Designing a nanobody against a bacterial nucleoid-associated protein

The target is a small bacterial protein of the kind that associates with chromosomal DNA. The site spans a stretch of helix, the neighbouring strands and their loops.

Target sequence: MFNKLKQIKDLRNQAKTMQAQLAEIVVVGKGNGGKIMVTLDGNQVVQGVKVEEGQSTSEIENGFKNAMQDATKQLQREMAMKMKDLGGLEAFKEMLG

The binder is a 119-residue nanobody, numbered sequentially rather than by an antibody scheme.

Starting sequence: QVQLVESGGGLVQPGGSLRLSCAASGSSSKALLMGWYRQAPGEQRESVASMPRYGGIYYADSVKGRFTISRDNAKNTVALQMNSLKPEDTAVYYCHAKYLEDDEIVDYWGQGTQVTVSS

Predicted structure:
């Protein structure tokens, strides 16, 4: 017999644990040769942005897009490496709890 | 460059409370994430609680509902309020922080503070 309230509570606890573990994965994406840096965590929360002075608005806009793309690629690599090191998807899901 | 200084450890009876504090110095930037780890004798260091600048807070299952992490970003401090302490909470507790330095993510650790819960 399923307890719907217990199942919902268990799913919320698993989600909180996964979010916490993903927050420990932090990358730095770069644009415009490093003049724009975006710090992104495994929950895709932007933890910081650094923009050097002396760039036009257009350069900043393009550089930020490139920095975000770079950060996202790094996160994908970090996730893939953790799955590989842990022996596949099942082990990785168990780590996330 | 960054130094983490813990305080607040000690000896307490089961069911008691302690408050750990950690101050970060040596950098004008704010930590990306601050938290607490612990290590009991013969065991590996394990995460107890962590708090990124933005987003959700993590707690280990064994401490949920008993421990509370808080952060004062203006003072670059993190605290761990530990209530309803149990003998299995006995460990050295370490402050941990992640910073962006020289375009890389760097981890810093405190020296550790002993927490002993005597039966």
């Amino acid at each position: 017999m399923f307890n719907k309230l217990k199942q919902i509570k268990d799913l919320r606890n698993q989600a909180k644990t996964m979010q916490a573990q993903l927050a420990e994965i932090v990358v730095v994406g770069k644009g415009n040769g490093g003049k724009i840096m975006v710090t992104l965590d495994g929950n895709q929360v932007v933890q910081g942005v650094k923009v050097e002075e002396g760039q036009s608005t257009s350069e900043i806009e393009n550089g930020f897009k490139n920095a975000m793309q770079d950060a996202t690629k790094q996160l994908q690599r970090e996730m893939a490496m953790k799955m590989k090191d842990l022996g596949g998807l099942e082990a990785f899901k168990e780590m996330l709890g | 460059q960054v130094q983490l200084v813990e305080s607040g450890g000690g000896l307490v009876q089961p069911g008691g409370s302690l408050r750990l504090s950690c101050a970060a110095s040596g950098s004008s930037s704010k930590a990306l994430l601050m938290g607490w780890y612990r290590q009991a004798p013969g065991e590996q260091r394990e995460s107890v609680a962590s708090m990124p600048r933005y987003g959700g807070i993590y707690y280990a299952d064994s401490v949920k509902g008993r421990f509370t992490i808080s952060r004062d970003n203006a003072k670059n401090t993190v605290a761990l309020q530990m209530n309803s302490l149990k003998p299995e909470d006995t460990a050295v507790y370490y402050c941990h922080a992640k910073y962006l330095e020289d375009d890389e993510i760097v981890d810093y650790w405190g020296q550790g503070t002993q927490v002993t819960v005597s039966s």

All structures and effects on binding here are computational calls, based on how a prediction model judges the interface, and none is measured. Each mutant is compared with the parent sequence, meaning the best design so far. Mutations always refer to the nanobody.

What happens with L33H in CDR1 and S50R in CDR2? The mutant is expected to be a weaker binder. In the parent, Leu33 packs against the target's Glu24 and Ser50 hydrogen-bonds to it. Arginine might seem a natural partner for glutamate, but no reliable pose emerges, perhaps because it is too long for the space.

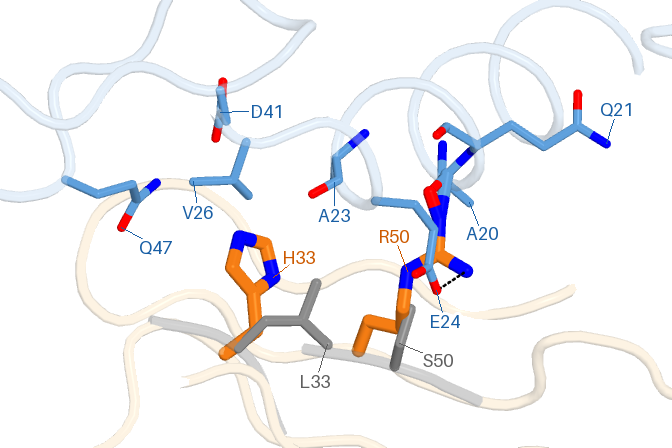
L33H and S50R near the target's Ala23 and Glu24, with old side chains gray, new ones orange and target residues blue. Here and below, any dashes link polar atoms that lie close in one sampled model; the text counts only contacts that most of the models share.

How do L33K, S50Y and P52I fare? The calculation disfavors them and finds no convincing complex. Both of those contacts with the target's Glu24 are altered again, along with a CDR2 proline that grazes its Ala23 and Gln47. Crowding or a change in loop shape could be responsible.

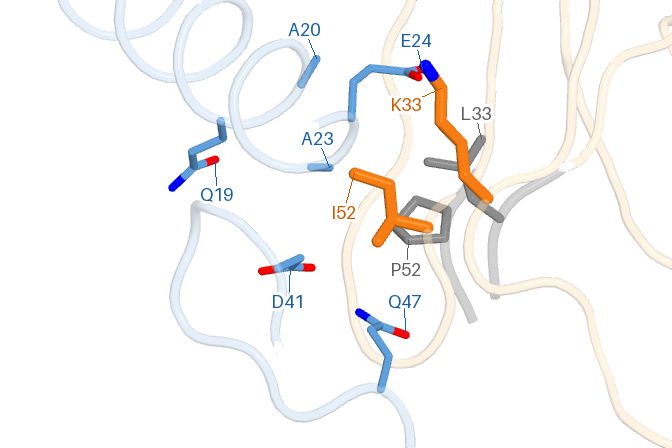
L33K and P52I near the target's Ala23, Glu24 and Gln47.

What about L33Y with D103E in CDR3? This mutant is a better predicted binder and becomes the parent. Tyr33 packs on the target's Ala23 as well as Glu24, and hydrogen-bonds to the latter. Glu103 keeps the aspartate's packing on the target's Lys30 and Met37, adding a backbone hydrogen bond and a salt bridge to Lys30, plausibly through its longer reach. Elsewhere, the nanobody's Tyr37, Leu100 and Ile105 gain contacts with the target's Glu24, Thr39 and Val27, respectively.

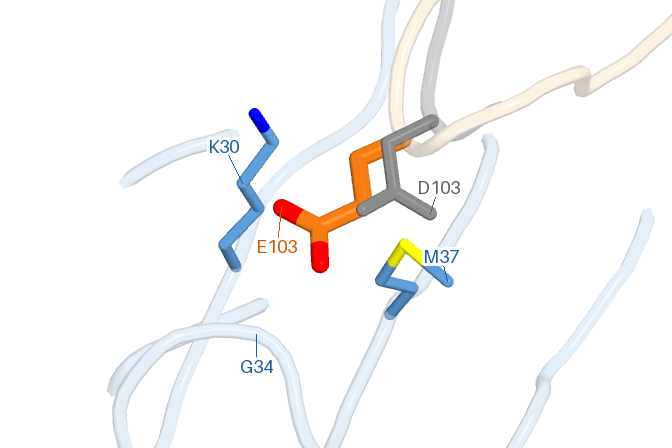
D103E beside the target's Lys30, Gly34 and Met37.

What follows from P52Q and K98D? The pair is disfavored, and the nanobody docks differently. Lys98 in CDR3 lies against the target's Glu24 and Val26 in the parent, hydrogen-bonding to the Glu24 backbone. Asp98 instead forms a salt bridge with the target's Lys30, while Gln52 moves to its Val27, Val28, Gln74 and Glu78. An acid placed near Glu24 may drive the shift.

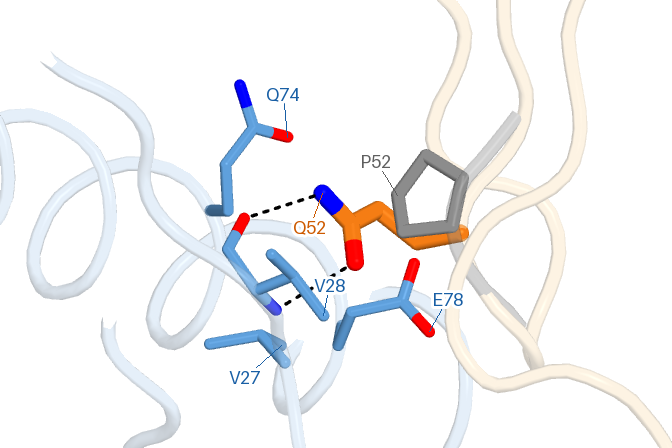
P52Q with the target's Val27, Val28, Gln74 and Glu78.

Where do E103V and I105D lead? They give a much poorer predicted binder with no dependable pose. Valine cannot form the salt bridge to the target's Lys30, and aspartate puts a charge where Ile105 covers its Val26, Val27 and Val28. Either could be costly.

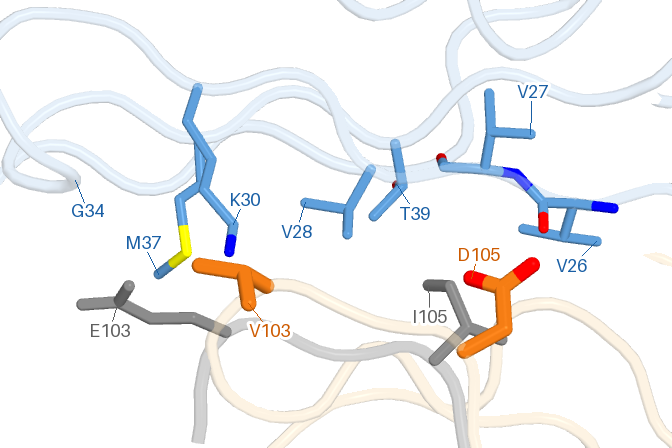
E103V and I105D by the target's Val26 to Val28, Lys30 and Met37.

How does the calculation treat R53P, Y54G and E103D? It strongly disfavors them and cannot place the nanobody with confidence. The parent's Arg53 and Tyr54 use their backbones to hydrogen-bond to the target's Gln47. Proline and glycine may distort that CDR2 segment, while position 103 returns to the shorter acid, which lacked the salt bridge in the starting design.

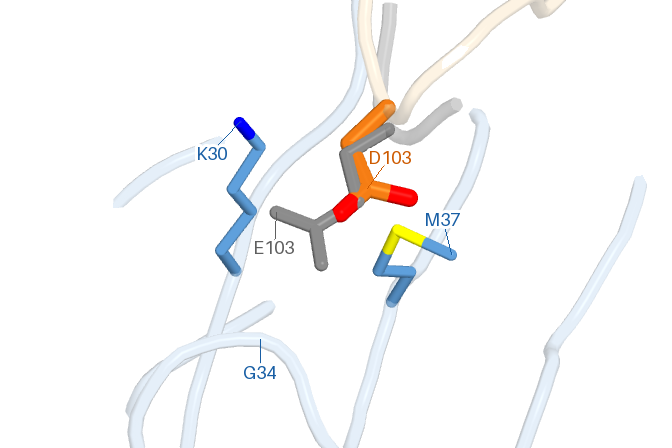
E103D next to the target's Lys30 and Met37.

What do Y54F and L100I do? The mutant is expected to bind far more weakly, with no settled pose. Tyr54, packed on the target's Gln47, loses only a hydroxyl, and Leu100, on its Val28, Met37 and Thr39, only changes branching. The contacts do not readily explain so large an effect.

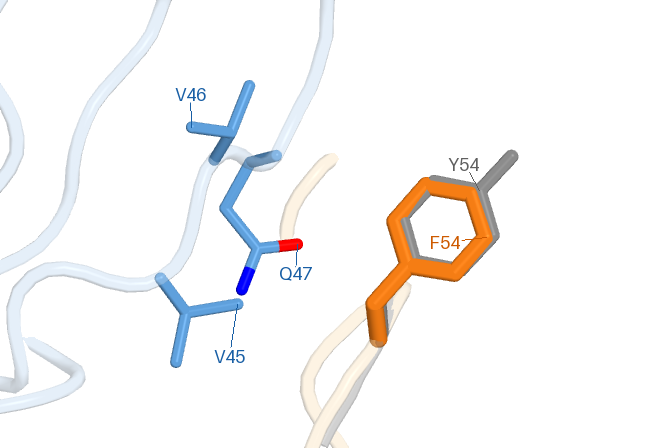
Y54F near the target's Val45, Val46 and Gln47.

And Y54N with E103Y? This is a far poorer predicted binder, with uncertain docking. Asparagine offers less nonpolar surface to the target's Gln47, and tyrosine lacks the charge that pairs with its Lys30.

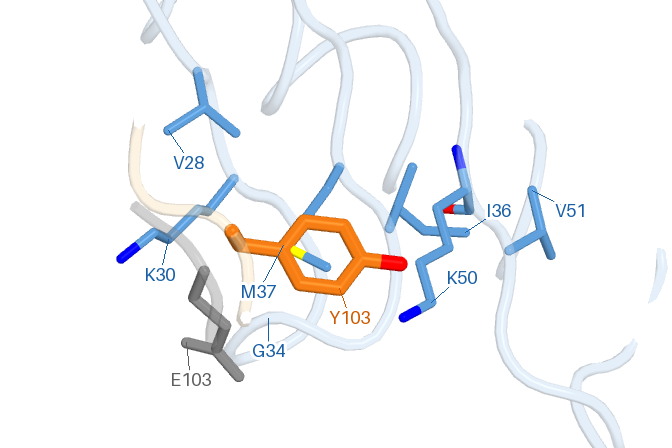
E103Y among the target's Lys30, Gly34 and Met37.

What is the effect of Y33F, P52I and L100F? The calculation heavily disfavors the trio and yields no trustworthy pose. Phe33 cannot make the tyrosine's hydrogen bond to the target's Glu24, Ile52 may reshape CDR2, and Phe100 may crowd the target's Val28 and Thr39. Their shares cannot be separated.

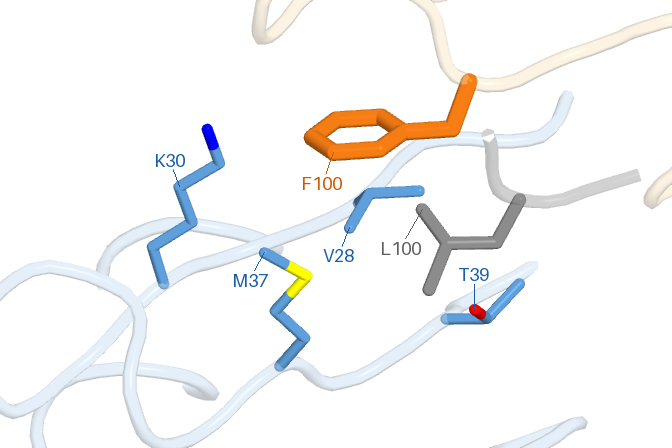
L100F over the target's Val28, Met37 and Thr39.

How do P52H and L100Y turn out? Much weaker binding is expected, and no clear complex forms. Pro52 only brushes the target's Gln47, so its value may be structural. Tyr100 brings a ring to strands that may better suit leucine's shape.

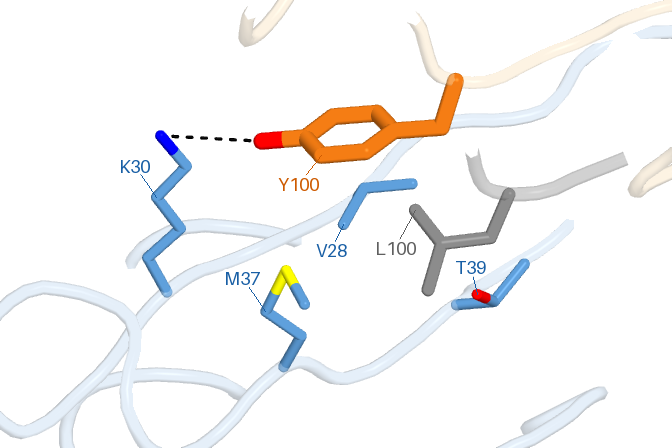
L100Y with the target's Val28, Met37 and Thr39.

What comes of K30S in CDR1 and R53L? The mutant is favored and is carried forward. The nanobody's position 30 has no steady target contact as lysine or serine, and Leu53 keeps arginine's backbone hydrogen bond to the target's Gln47. Shedding two positive charges might suit this lysine-rich target, but the contacts do not explain the gain.

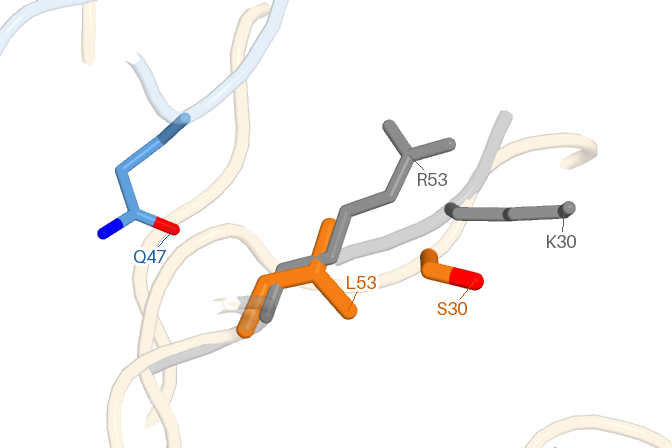
K30S and R53L, shown with the target's Gln47.

What happens with Y54I and D107S? The result is a much poorer predicted binder without a reliable pose. Isoleucine replaces the ring lying on the target's Gln47, while Asp107 in CDR3 has no steady target contact to lose. The cause is unclear.

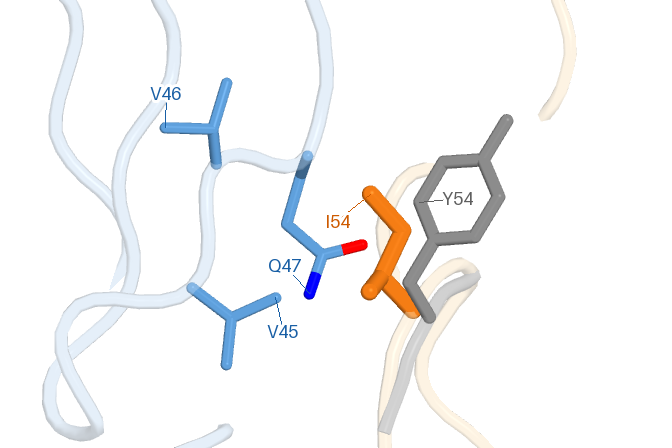
Y54I beside the target's Val45, Val46 and Gln47.

What if Y54I is paired with Y99F? This too is strongly disfavored, with no convincing docking. Tyr99 in CDR3 makes no lasting target contact, so suspicion falls on the shared change beside the target's Gln47, though neither mutant isolates it.

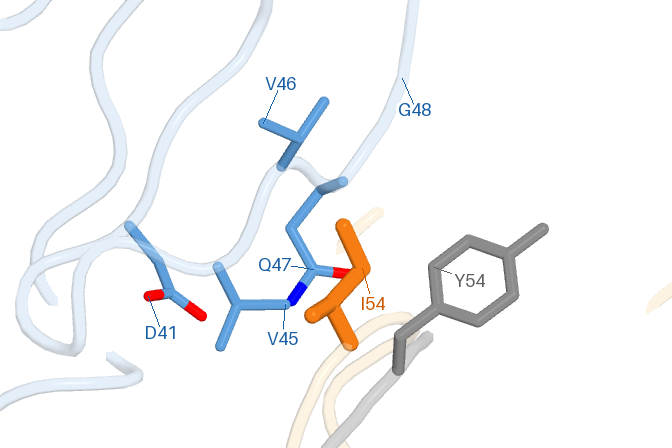
Y54I near the target's Asp41, Val45 and Gln47.

How do Y33T and P52T compare with the parent? A far weaker binder is expected, and its pose is unresolved. Threonine probably cannot cover the target's Ala23 and Glu24 as Tyr33 does, and CDR2 again loses its proline.

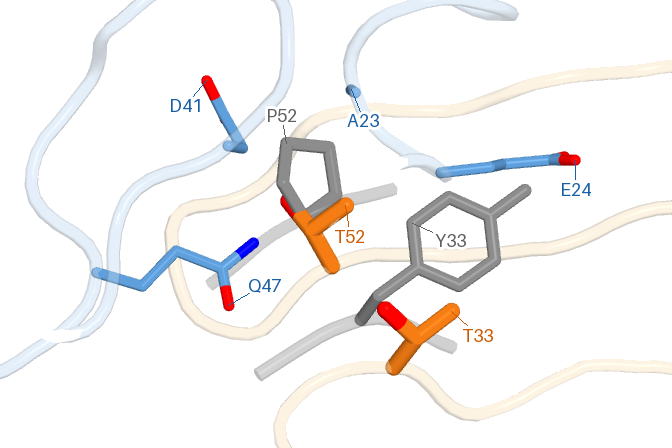
Y33T and P52T by the target's Ala23, Glu24 and Gln47.

What about Y33F, Y54I and I57G together? The calculation favors this mutant, making it the new parent. Phe33 loses the hydrogen bond to the target's Glu24 but still packs there and on Ala23. Ile54 keeps its Gln47 contacts and also reaches the target's Val45, a fitting nonpolar partner. The nanobody's Leu32 gains the target's Val26, and its Tyr58 gains Gln19 and Ala23. Position 57 has no steady target contact before or after, but glycine may let CDR2 accommodate Ile54. Y33F and Y54I both appeared in disfavored mutants, so context evidently matters.

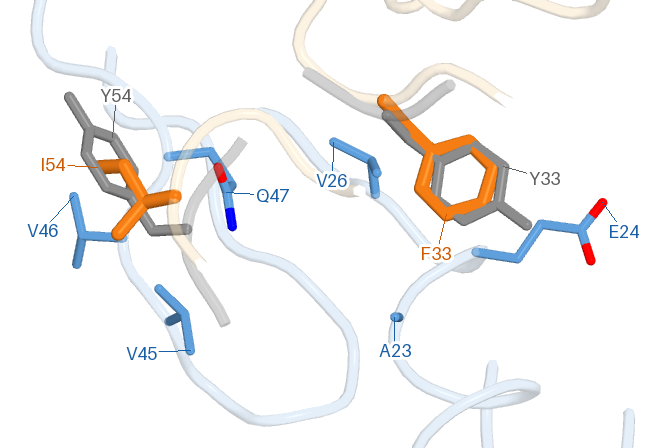
Y33F and Y54I with the target's Ala23, Glu24, Val45 and Gln47.

What do I54A, Y58F and L100D bring? They make a far poorer predicted binder with no firm pose. Alanine offers little packing to the target's Val45 and Gln47, Phe58 cannot keep the tyrosine's hydrogen bond to its Asn43, and Asp100 sets a charge against its Val28.

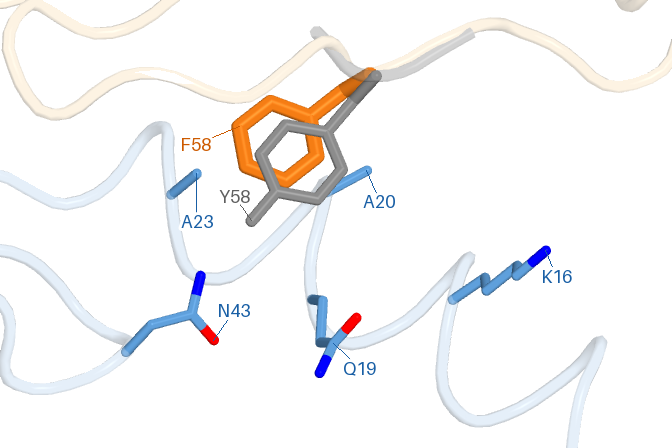
Y58F beside the target's Gln19, Ala20, Ala23 and Asn43.

How does CDR3 take H96N, Y99F and D107S? The mutant is expected to be a stronger binder, and all three mutations are kept. His96 just grazes the target's Glu24, and none of the new residues has a steady target contact. The nanobody's Tyr37 gains packing on Glu24, while Lys98 trades packing there for a hydrogen bond to its backbone. The benefit is probably indirect, perhaps through loop shape.

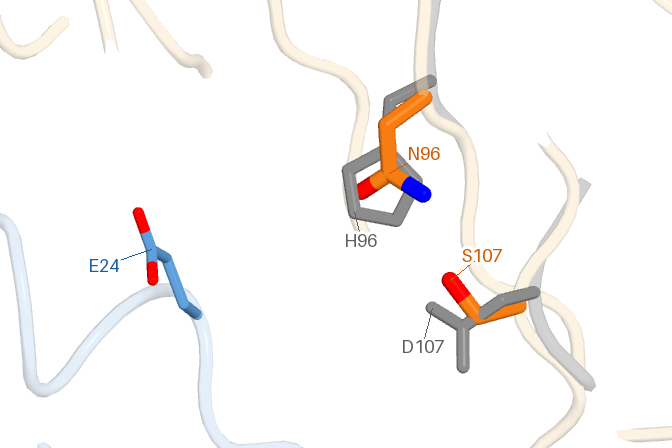
H96N and D107S, shown with the target's Glu24.

That mutant is the best overall, carrying K30S, L33F, R53L, Y54I, I57G, H96N, Y99F, D103E and D107S. It is a far better predicted binder than the start, though confidence in its interface is only moderate.

Final sequence: QVQLVESGGGLVQPGGSLRLSCAASGSSSSALFMGWYRQAPGEQRESVASMPLIGGGYYADSVKGRFTISRDNAKNTVALQMNSLKPEDTAVYYCNAKFLEDEEIVSYWGQGTQVTVSS

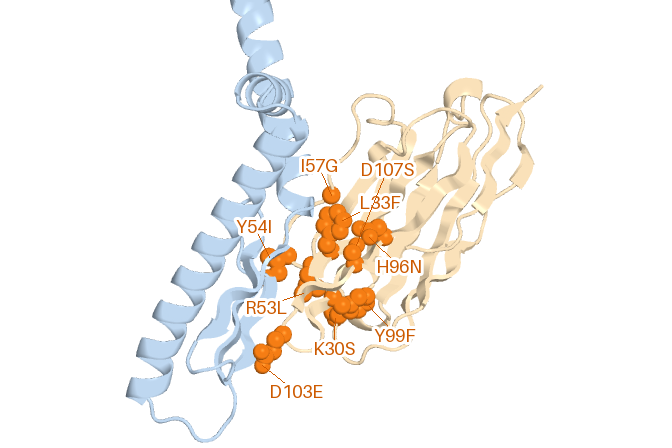
The final complex, with the target pale blue, the nanobody pale orange and side chains that differ from the start as orange spheres.

What does this target want from a binder? Along its strands, the predictions favor aliphatic side chains: the nanobody's Leu32, Leu100 and Ile105 cover the target's Val26 to Val28 and Thr39, with Glu103 pairing with its Lys30. Around the helix, they favor aromatic rings at binder positions 33 and 58, and Tyr37 and Lys98 hydrogen-bonding to the target's Glu24. The target's Gln47 is met by the backbone of binder residues 53 and 54, with Ile54 favored only alongside Phe33 and Gly57.

The predictions argue against replacing the nanobody's Pro52 or Leu100, enlarging Ser50, putting acids at 98 or 105, or removing the acid at 103. Since every mutant combines mutations, these preferences are inferences and may change with the surrounding sequence.